Client: The target is a DUF4873 domain-containing protein from Actinomycetes: MSAPTTPDTPNTTPVVHEPGESYDGPALVGGVEVRVRLRGHFQPIDGLFHWWGRVAADDSLDDGRSGSVVTLRTAYGEAPARLSDRDPWGRFRVSGTGRPPF

The starting antibody Fv is: VH: QVQLVESGGGVVRPGRSLRLSCAASGFTFSKFGMNWVRQAPGKGLEWVAYISHNGIFKYYRDSVKGRFTISRDDSKNTLYLQMNSLRTEDTAVYYCARLPQYFTSFRPYSSYDSVWGLGTTVTVSS VL: DIVMTQSPLSLSVTPGEPASISCRSSQSLGSSSYSNDLDWYLQKPGHSPQLLIYLVSKRYSGVPDRFSGSGSGTEYTLKISRVEAEDVGVYYCMQRVITSRTFGQGTKLEIK

Structure prediction before any mutation:
């Protein structure tokens, strides 16, 4: 959420987006606007946040290849994302580490 | 030639409906998100609505939410705007527009182009 | 919900002189992880708008190099190094974060 402040009201702590444990909604995956469903968690052993999920099938992604690193962008941020495991319906798995794009 | 042609404008009374159409040609319509932008007489540009290339994501300016519906028919290369409960402040020239989109080298083709129609006029008056 | 505020709203320039138009957003258009999605358009009298600058600073094909854009965060600027007669019209900035698009209110440029 790009939570805006309310410009004409006196009350407001700005709404700060905190990285979530999950996200379901629109994203730009390599510039293609598709629905993604993402999850993540912090791994204490390596000290990194790990996130992963699925990218809805889209004809504009059909020429993508497994192993590609693309930018995944939501309203909350963007991050490098690795595409993998494209299923027969054209849906990629996606993953990354560090600050998530959600 | 890349072209967008709007139609369906007219003069209507407040509270009525109109449906605008935009015929696209010269590019692969199904690859691009599309916009409606309006301009009231003597005023600036005002974005109205957006629909993603796949038709799944639709966004609206706040003043038209619940009254306007954007849609597309990729088999006809046509963008639509259904305008219900029209108000006098909706009076404007309505442009169909393909605006720049974020795009990476993952798919090597440019999406940093801008294509506008000539617009269609909507007048809402009693 | 992101408001784009342009200044000045009107500008009268002697041919050959520079011009500068600013655009301020009500919230940052980029973070350390975001691209700055801000474009500039020119609408010449009697015409549909045309793209000049995309991604803050990149000139669209066919746009003369006297046009330049810069900025980040909440402050953006379009500069014309030497104004020519064909530059007359109304200039708009536009933001395009994923779920919204907003034009500035426009800056009318005229020749003295």
């Amino acid at each position: 959420m790009s939570a805006p402040t309310t410009p004409d009201t006196p009350n407001t702590t700005p709404v700060v987006h905190e990285p979530g444990e999950s996200y379901d909604g629109p994203a730009l995956v390599g510039g293609v606007e598709v629905r993604v469903r993402l999850r993540g968690h912090f791994q204490p052993i390596d000290g990194l946040f790990h996130w992963w999920g699925r990218v809805a099938a889209d004809d504009s992604l059909d020429d993508g290849r497994s192993g590609s690193v693309v930018t995944l962008r939501t309203a909350y941020g963007e991050a490098p994302a690795r595409l993998s495991d494209r299923d027969p319906w054209g849906r990629f798995r996606v993953s990354g580490t560090g600050r998530p794009p959600f | 030639q890349v072209q967008l042609v709007e139609s369906g404008g007219g003069v209507v009374r407040p509270g009525r409906s109109l449906r605008l159409s935009c015929a696209a040609s010269g590019f692969t319509f199904s690859k691009f998100g599309m916009n409606w932008v309006r301009q009231a007489p003597g005023k600036g540009l005002e974005w109205v609505a957006y629909i993603s290339h796949n038709g799944i994501f639709k966004y609206y300016r706040d003043s038209v939410k619940g009254r306007f519906t954007i849609s597309r028919d990729d088999s006809k290369n046509t963008l639509y705007l259904q305008m219900n409960s029209l108000r006098t402040e909706d009076t404007a020239v309505y442009y169909c527009a393909r605006l720049p989109q974020y795009f990476t080298s993952f798919r090597p083709y440019s999406s940093y182009d801008s294509v506008w129609g000539l617009g269609t006029t909507v007048t809402v008056s009693s | 919900d992101i408001v784009m505020t342009q200044s000045p709203l009107s500008l009268s320039v002697t041919p050959g002189e520079p011009a500068s138009i600013s655009c301020r957003s009500s919230q940052s258009l980029g973070s350390s992880s975001y691209s700055n999605d801000l474009d500039w358009y020119l609408q010449k009298p009697g015409h549909s708008p045309q793209l000049l600058i995309y991604l803050v600073s990149k000139r669209y094909s066919g746009v003369p190099d006297r046009f330049s854009g810069s900025g980040s965060g909440t402050e953006y600027t379009l500069k014309i190094s030497r104004v020519e007669a064909e530059d007359v019209g109304v200039y708009y900035c536009m933001q395009r974060v994923i779920t919204s698009r907003t034009f500035g209110q426009g800056t009318k440029l005229e020749i003295k």

Consultant: Every structure and outcome here comes from prediction, and none from measurement.

Client: Numbering each chain sequentially, what does heavy-chain (HC) Ser52Arg/His53Lys/Phe106Leu do?

Consultant: HC Ser52 grazes target Glu33, HC His53 touches target Glu33 and hydrogen-bonds to Asp58, and HC Phe106 nestles among target Gly30, Leu61, Gly64, Val70 and Leu83. Predicted binding is greatly reduced, with no reliable pose. Leucine may underfill that hydrophobic patch, but any of the substitutions could be responsible.

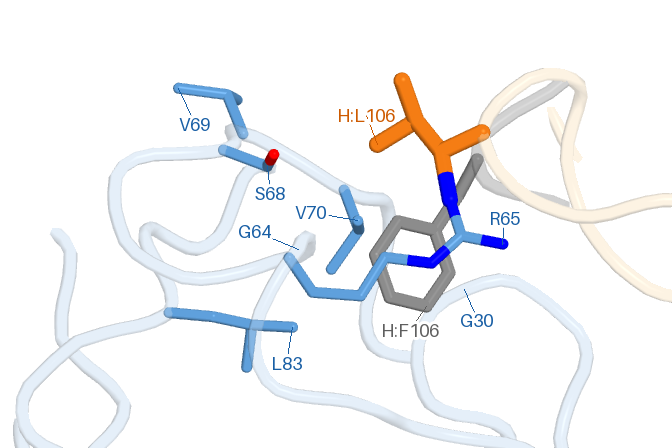
HC Phe106Leu near target Gly30, Val70 and Leu83, with the old side chain gray, the new one orange and target residues blue. Only one of the repeated predictions is pictured each time, with dashes for its possible hydrogen bonds; the text follows the consensus of the predictions, so the two can differ.

Client: What about HC His53Arg with light-chain (LC) Ser33Lys?

Consultant: The histidine bonds to target Asp58, while the serine brushes target Glu78. This design is a poorer predicted binder. Its placement is uncertain, so contacts cannot explain why.

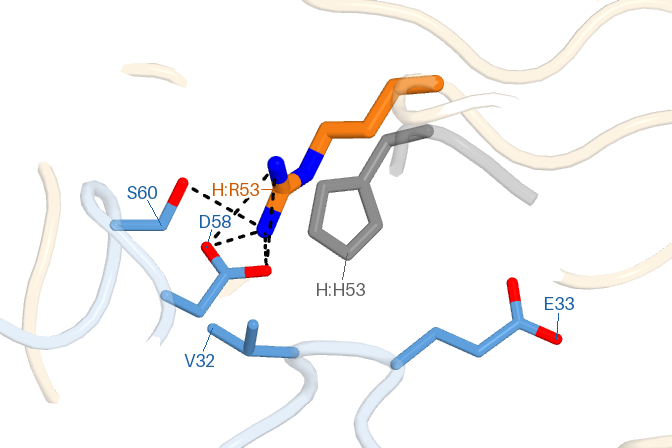
HC His53Arg beside target Glu33, Asp58 and Ser60.

Client: And HC Asn54Ser/Phe57Val?

Consultant: The asparagine hydrogen-bonds to target Asp58 and the Glu33 backbone, and the phenylalanine covers target Pro26, Glu33, Val34 and Arg35. The calculation strongly disfavors the pair and finds no dependable pose. Both replacements may be too short to reach those partners.

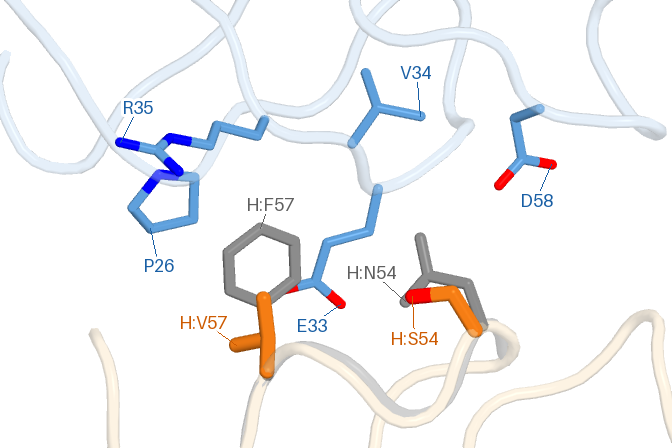
HC Asn54Ser/Phe57Val overlaid on the parent pose, with target Pro26, Glu33, Arg35 and Asp58.

Client: How does HC Lys31Ser/Phe106Thr fare?

Consultant: The lysine skims target Asp59 and Ser60, and the phenylalanine fills the patch around target Val70. The result is a much poorer predicted binder, without a settled pose. Small, polar threonine is plausibly a poor substitute for the ring, though its effect is not isolated.

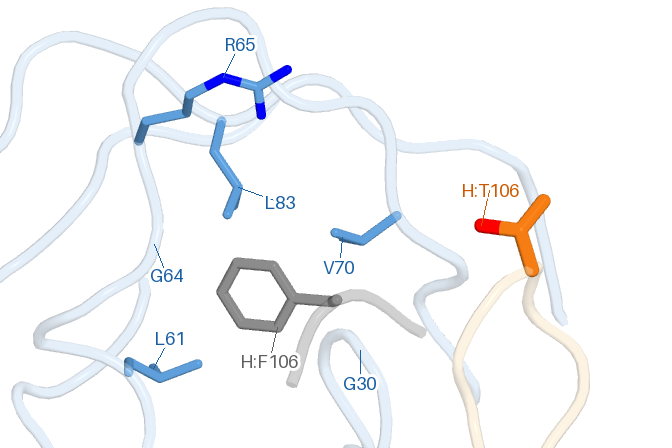
HC Phe106Thr overlaid on the parent pose, with target Leu61, Val70 and Leu83.

Client: What happens with LC Tyr34Trp/Ile98Leu?

Consultant: The tyrosine rests on target Gly77, the isoleucine on target Leu28, Arg73 and Thr74. Predicted binding is essentially unchanged, so the parent stays. Tryptophan only grazes target Glu78, while leucine retains target Leu28 and Thr74, probably preserving enough packing.

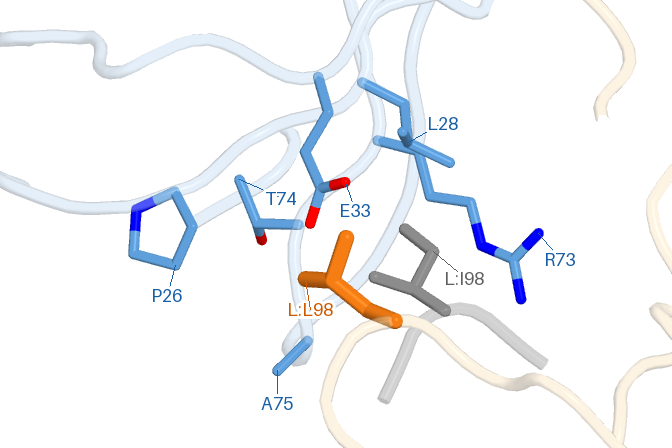
LC Ile98Leu among target Leu28, Arg73 and Thr74.

Client: And HC Asn54Thr with LC Tyr34Asp?

Consultant: The asparagine bonds to target Glu33 and Asp58, and the tyrosine meets target Gly77. This is predicted to be very harmful, and no clear pose emerges. Branched threonine may miss the hydrogen bonds, and aspartate may be repelled by target Glu78.

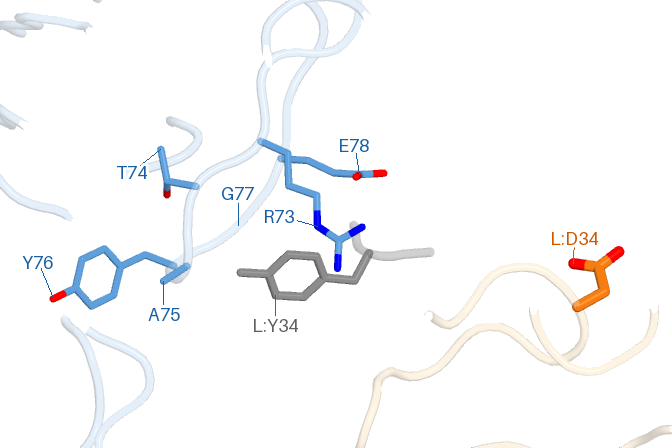
LC Tyr34Asp overlaid on the parent pose, near target Gly77 and Glu78.

Client: What about HC His53Lys with LC Gln27Ile?

Consultant: The histidine contacts target Glu33 and Asp58, while the glutamine has no stable partner. Predicted binding is reduced. Lysine forms a salt bridge with target Asp58, and isoleucine stays unengaged. However, the pose shifts and HC Asn54 and Thr104 lose their hydrogen bonds to the target, which may outweigh the gain.

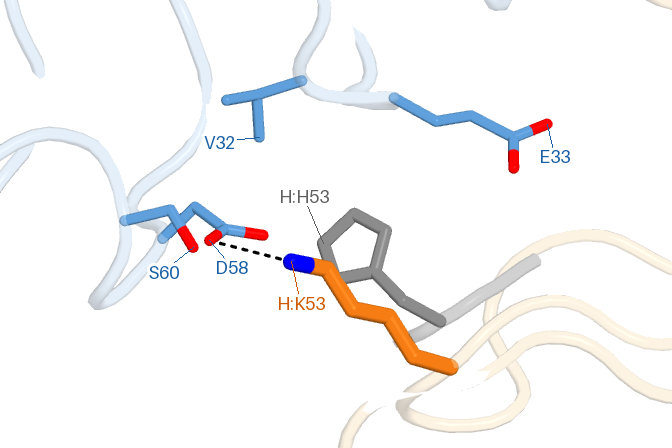
HC His53Lys near target Glu33 and Asp58.

Client: How about LC Ser33Lys/Ile98Tyr?

Consultant: The serine brushes target Glu78, and the isoleucine lies against target Leu28, Arg73 and Thr74. The design is disfavored by the calculation. Lysine finds no partner, and tyrosine moves onto target Pro26, Ala27 and Leu28, bonding to the Ala27 backbone. Its bulk may drive the accompanying shift in pose.

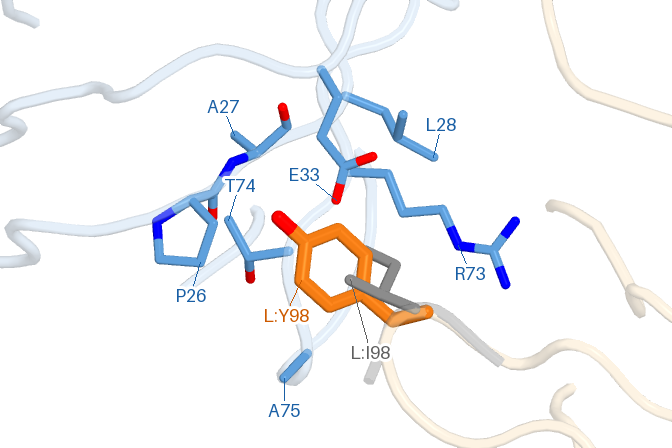
LC Ile98Tyr beside target Pro26, Ala27 and Leu28.

Client: What if HC His53Lys joins LC Tyr34Trp/Ile98Leu?

Consultant: The histidine engages target Glu33 and Asp58, and the LC pair touches target Gly77, Leu28, Arg73 and Thr74. Predicted binding is sharply reduced, leaving no trustworthy pose. Since the LC pair alone is neutral, the lysine appears costly in this setting.

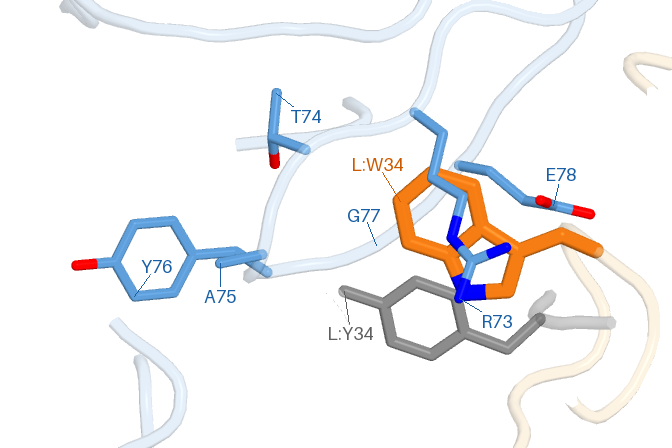
LC Tyr34Trp overlaid on the parent pose, near target Arg73, Gly77 and Glu78.

Client: And HC His53Lys/Ser105Glu?

Consultant: The histidine bonds to target Asp58, while the serine makes no lasting contact. This is a better predicted binder and becomes the parent. In a shifted pose, lysine pairs with target Asp58 and hydrogen-bonds to Ser60. Glutamate lies along target Gly30 and Val70, bonding backbone to backbone with Gly30 and to both the backbone and side chain of target Thr71. HC Asn54 again loses its bonds, so the glutamate's anchorage plausibly supplies what the earlier lysine designs lack.

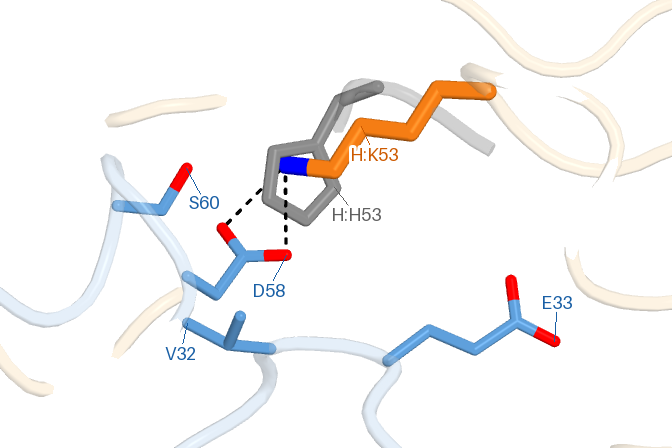
HC His53Lys with target Asp58 and Ser60.

Client: From that parent, what does HC Phe103Val with LC Tyr34Trp do?

Consultant: The phenylalanine lightly touches target Gly30 and Gly31, and the tyrosine now grazes target Arg73. The pair is strongly disfavored, with no reliable pose. Such faint contacts do not explain it, although the phenylalanine might support its loop's shape.

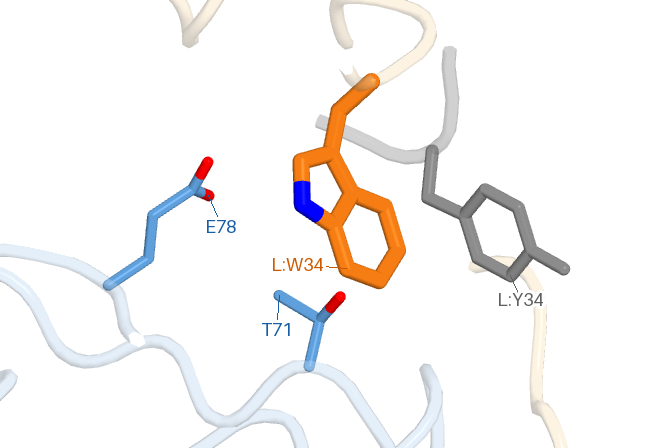
LC Tyr34Trp overlaid on the parent pose, near target Thr71 and Glu78.

Client: What about HC Phe106Gln with LC Asp37Tyr?

Consultant: The phenylalanine occupies its hydrophobic patch, now including target Val32, and the aspartate forms a salt bridge with target Arg73. This is a far poorer predicted binder that cannot be placed with confidence. Putting an amide in the patch and removing the charge pair could both contribute.

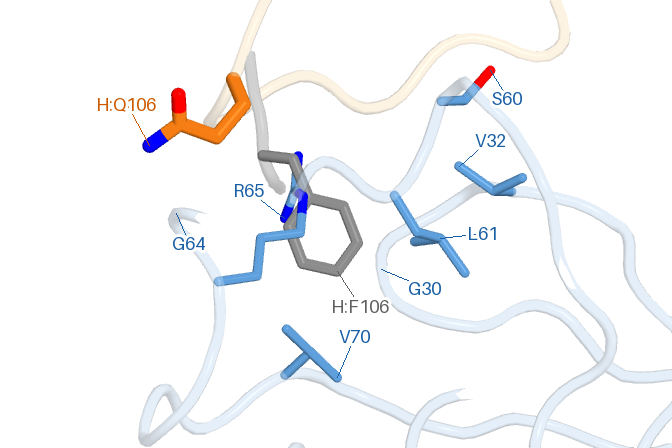
HC Phe106Gln among target Val32, Leu61 and Val70.

Client: And HC Tyr50Glu/Tyr109Asn?

Consultant: HC Tyr50 hydrogen-bonds to target Glu33, whereas HC Tyr109 has no consistent contact. These substitutions are predicted to be very harmful. The pose is unresolved, but replacing a hydrogen-bond donor with an acid beside target Glu33 probably causes repulsion.

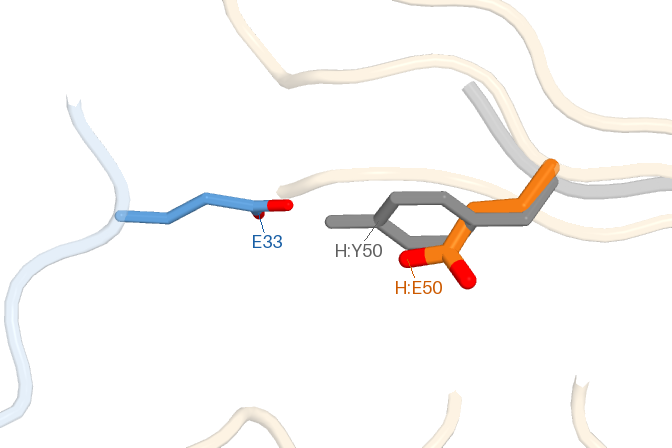
HC Tyr50Glu overlaid on the parent pose, beside target Glu33.

Client: How does HC Leu99Phe/Tyr102Trp with LC Ile98Leu fare?

Consultant: HC Leu99 has no stable target partner, HC Tyr102 leans on target Leu28 and Gly31, and LC Ile98 meets target Pro26, Leu28, Arg73 and Thr74. Predicted binding is greatly reduced, with no convincing pose. Extra bulk at HC 99 might distort the loop, but the cause is not isolated.

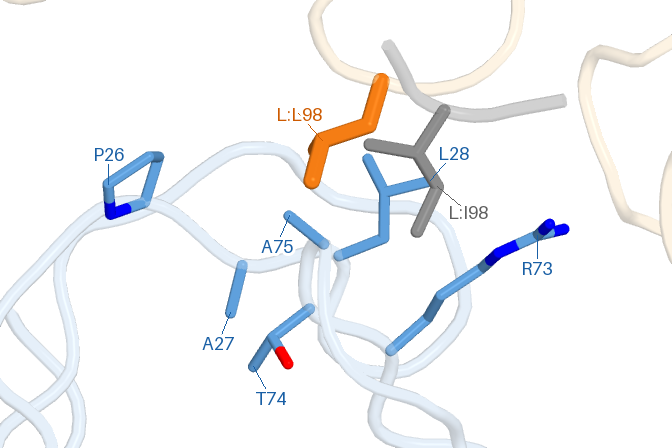
LC Ile98Leu near target Pro26, Leu28 and Thr74.

Client: What of HC Tyr109Ile with LC Leu29Ile/Asp37Gly?

Consultant: The tyrosine is unengaged, the leucine brushes target Arg73, and the aspartate pairs with that arginine. The calculation heavily disfavors this design. The isoleucines change no contacts of their own, but glycine loses the salt bridge, a likely cause. The pose also shifts, separating HC Phe106 from target Gly64 and HC Arg107 from target Asp63.

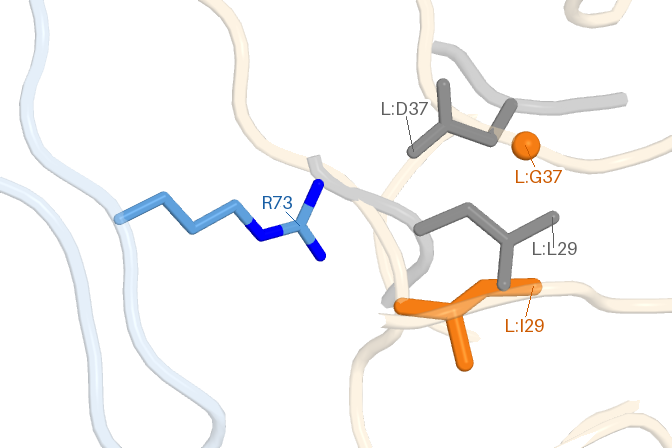
LC Leu29Ile/Asp37Gly around target Arg73.

Client: And HC Thr104Asn with LC Tyr34Trp/Ile98Leu?

Consultant: The threonine skims target Gly30 through Val32, the tyrosine grazes target Arg73, and the isoleucine sits by target Leu28 and Thr74. Predicted binding is improved, making this the parent. Asparagine remains peripheral, tryptophan rests on target Thr71, and leucine contacts target Ala27, Leu28 and Thr74. The LC Leu29 backbone gains a hydrogen bond to target Arg73. A closer LC fit may explain the gain, though no single substitution can be credited.

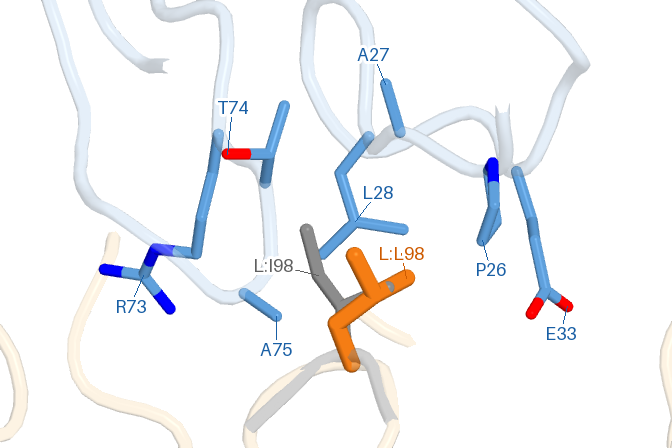
LC Ile98Leu, with the previous binder overlaid on the new pose, near target Ala27, Leu28 and Thr74.

Client: What does HC Lys53His/Glu105Ser do here?

Consultant: The lysine bonds to target Asp58 and Ser60, the glutamate to target Gly30 and Thr71. Restoring the starting residues is predicted to be harmful. Histidine and HC Asn54 recover their original bonds, and serine keeps the backbone bond to target Gly30. However, the salt bridge, the target Thr71 bonds and two LC backbone bonds to target Arg73 disappear, which suggests that together they matter more.

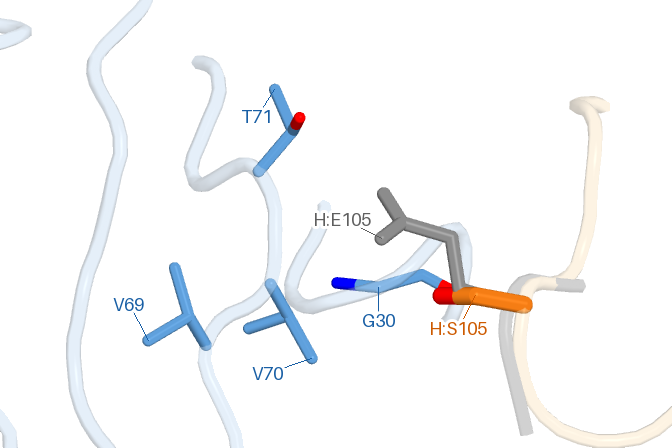
HC Glu105Ser beside target Gly30, Val70 and Thr71.

Client: How about HC Tyr102Trp with LC Leu29Arg?

Consultant: The tyrosine lies on target Leu28 and Gly31, and the leucine's backbone bonds to target Arg73. The calculation favors this design, which becomes the parent. Tryptophan keeps both contacts and adds target Glu33, while arginine has no lasting partner. As the pose shifts, HC Asn54 regains target Asp58, and LC Trp34 moves from target Thr71 to Leu28 and Arg73. Broader aromatic packing may be responsible, though the two substitutions are not separated.

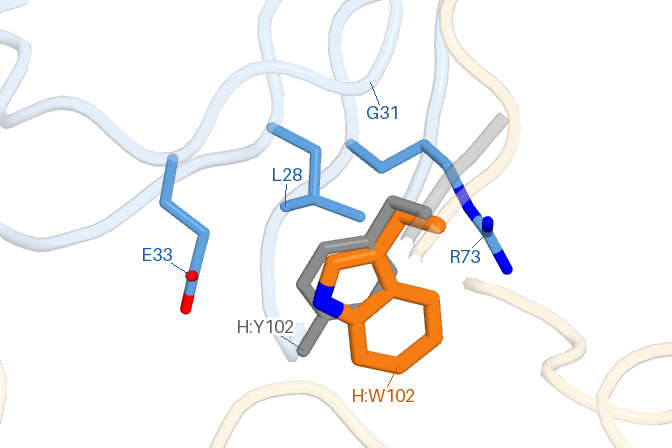
HC Tyr102Trp with target Leu28, Gly31 and Glu33.

Client: Which design is best overall?

Consultant: That one, a far better predicted binder than the start. It carries HC His53Lys/Tyr102Trp/Thr104Asn/Ser105Glu and LC Leu29Arg/Tyr34Trp/Ile98Leu: VH: QVQLVESGGGVVRPGRSLRLSCAASGFTFSKFGMNWVRQAPGKGLEWVAYISKNGIFKYYRDSVKGRFTISRDDSKNTLYLQMNSLRTEDTAVYYCARLPQWFNEFRPYSSYDSVWGLGTTVTVSS VL: DIVMTQSPLSLSVTPGEPASISCRSSQSRGSSSWSNDLDWYLQKPGHSPQLLIYLVSKRYSGVPDRFSGSGSGTEYTLKISRVEAEDVGVYYCMQRVLTSRTFGQGTKLEIK

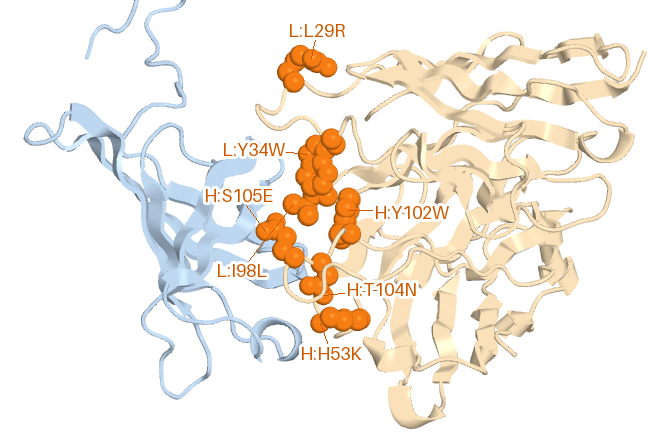
The final complex, with the target pale blue, the binder pale orange and side chains that differ from the start as orange spheres.

Client: So what does this target want from a binder?

Consultant: The predictions favor large aromatics on its nonpolar surfaces: HC Phe106 against target Leu61, Val70 and Leu83, HC Phe57 over target Pro26 and Val34, and HC Trp102 and LC Trp34 around target Leu28. Leucine or isoleucine suits LC 98.

They also favor matched polar partners: HC Tyr50 for target Glu33, HC Lys53 and Asn54 for target Asp58, HC Glu105 for target Thr71, HC Arg107 for target Asp63, and LC Asp37 for target Arg73. HC Lys53 is favored only alongside HC Glu105.

They disfavor designs that shrink HC Phe106 or Phe57, replace HC Asn54 or LC Asp37, put acids at HC 50 or LC 34, or put tyrosine at LC 98. Those substitutions all come with others, so each warning is an inference.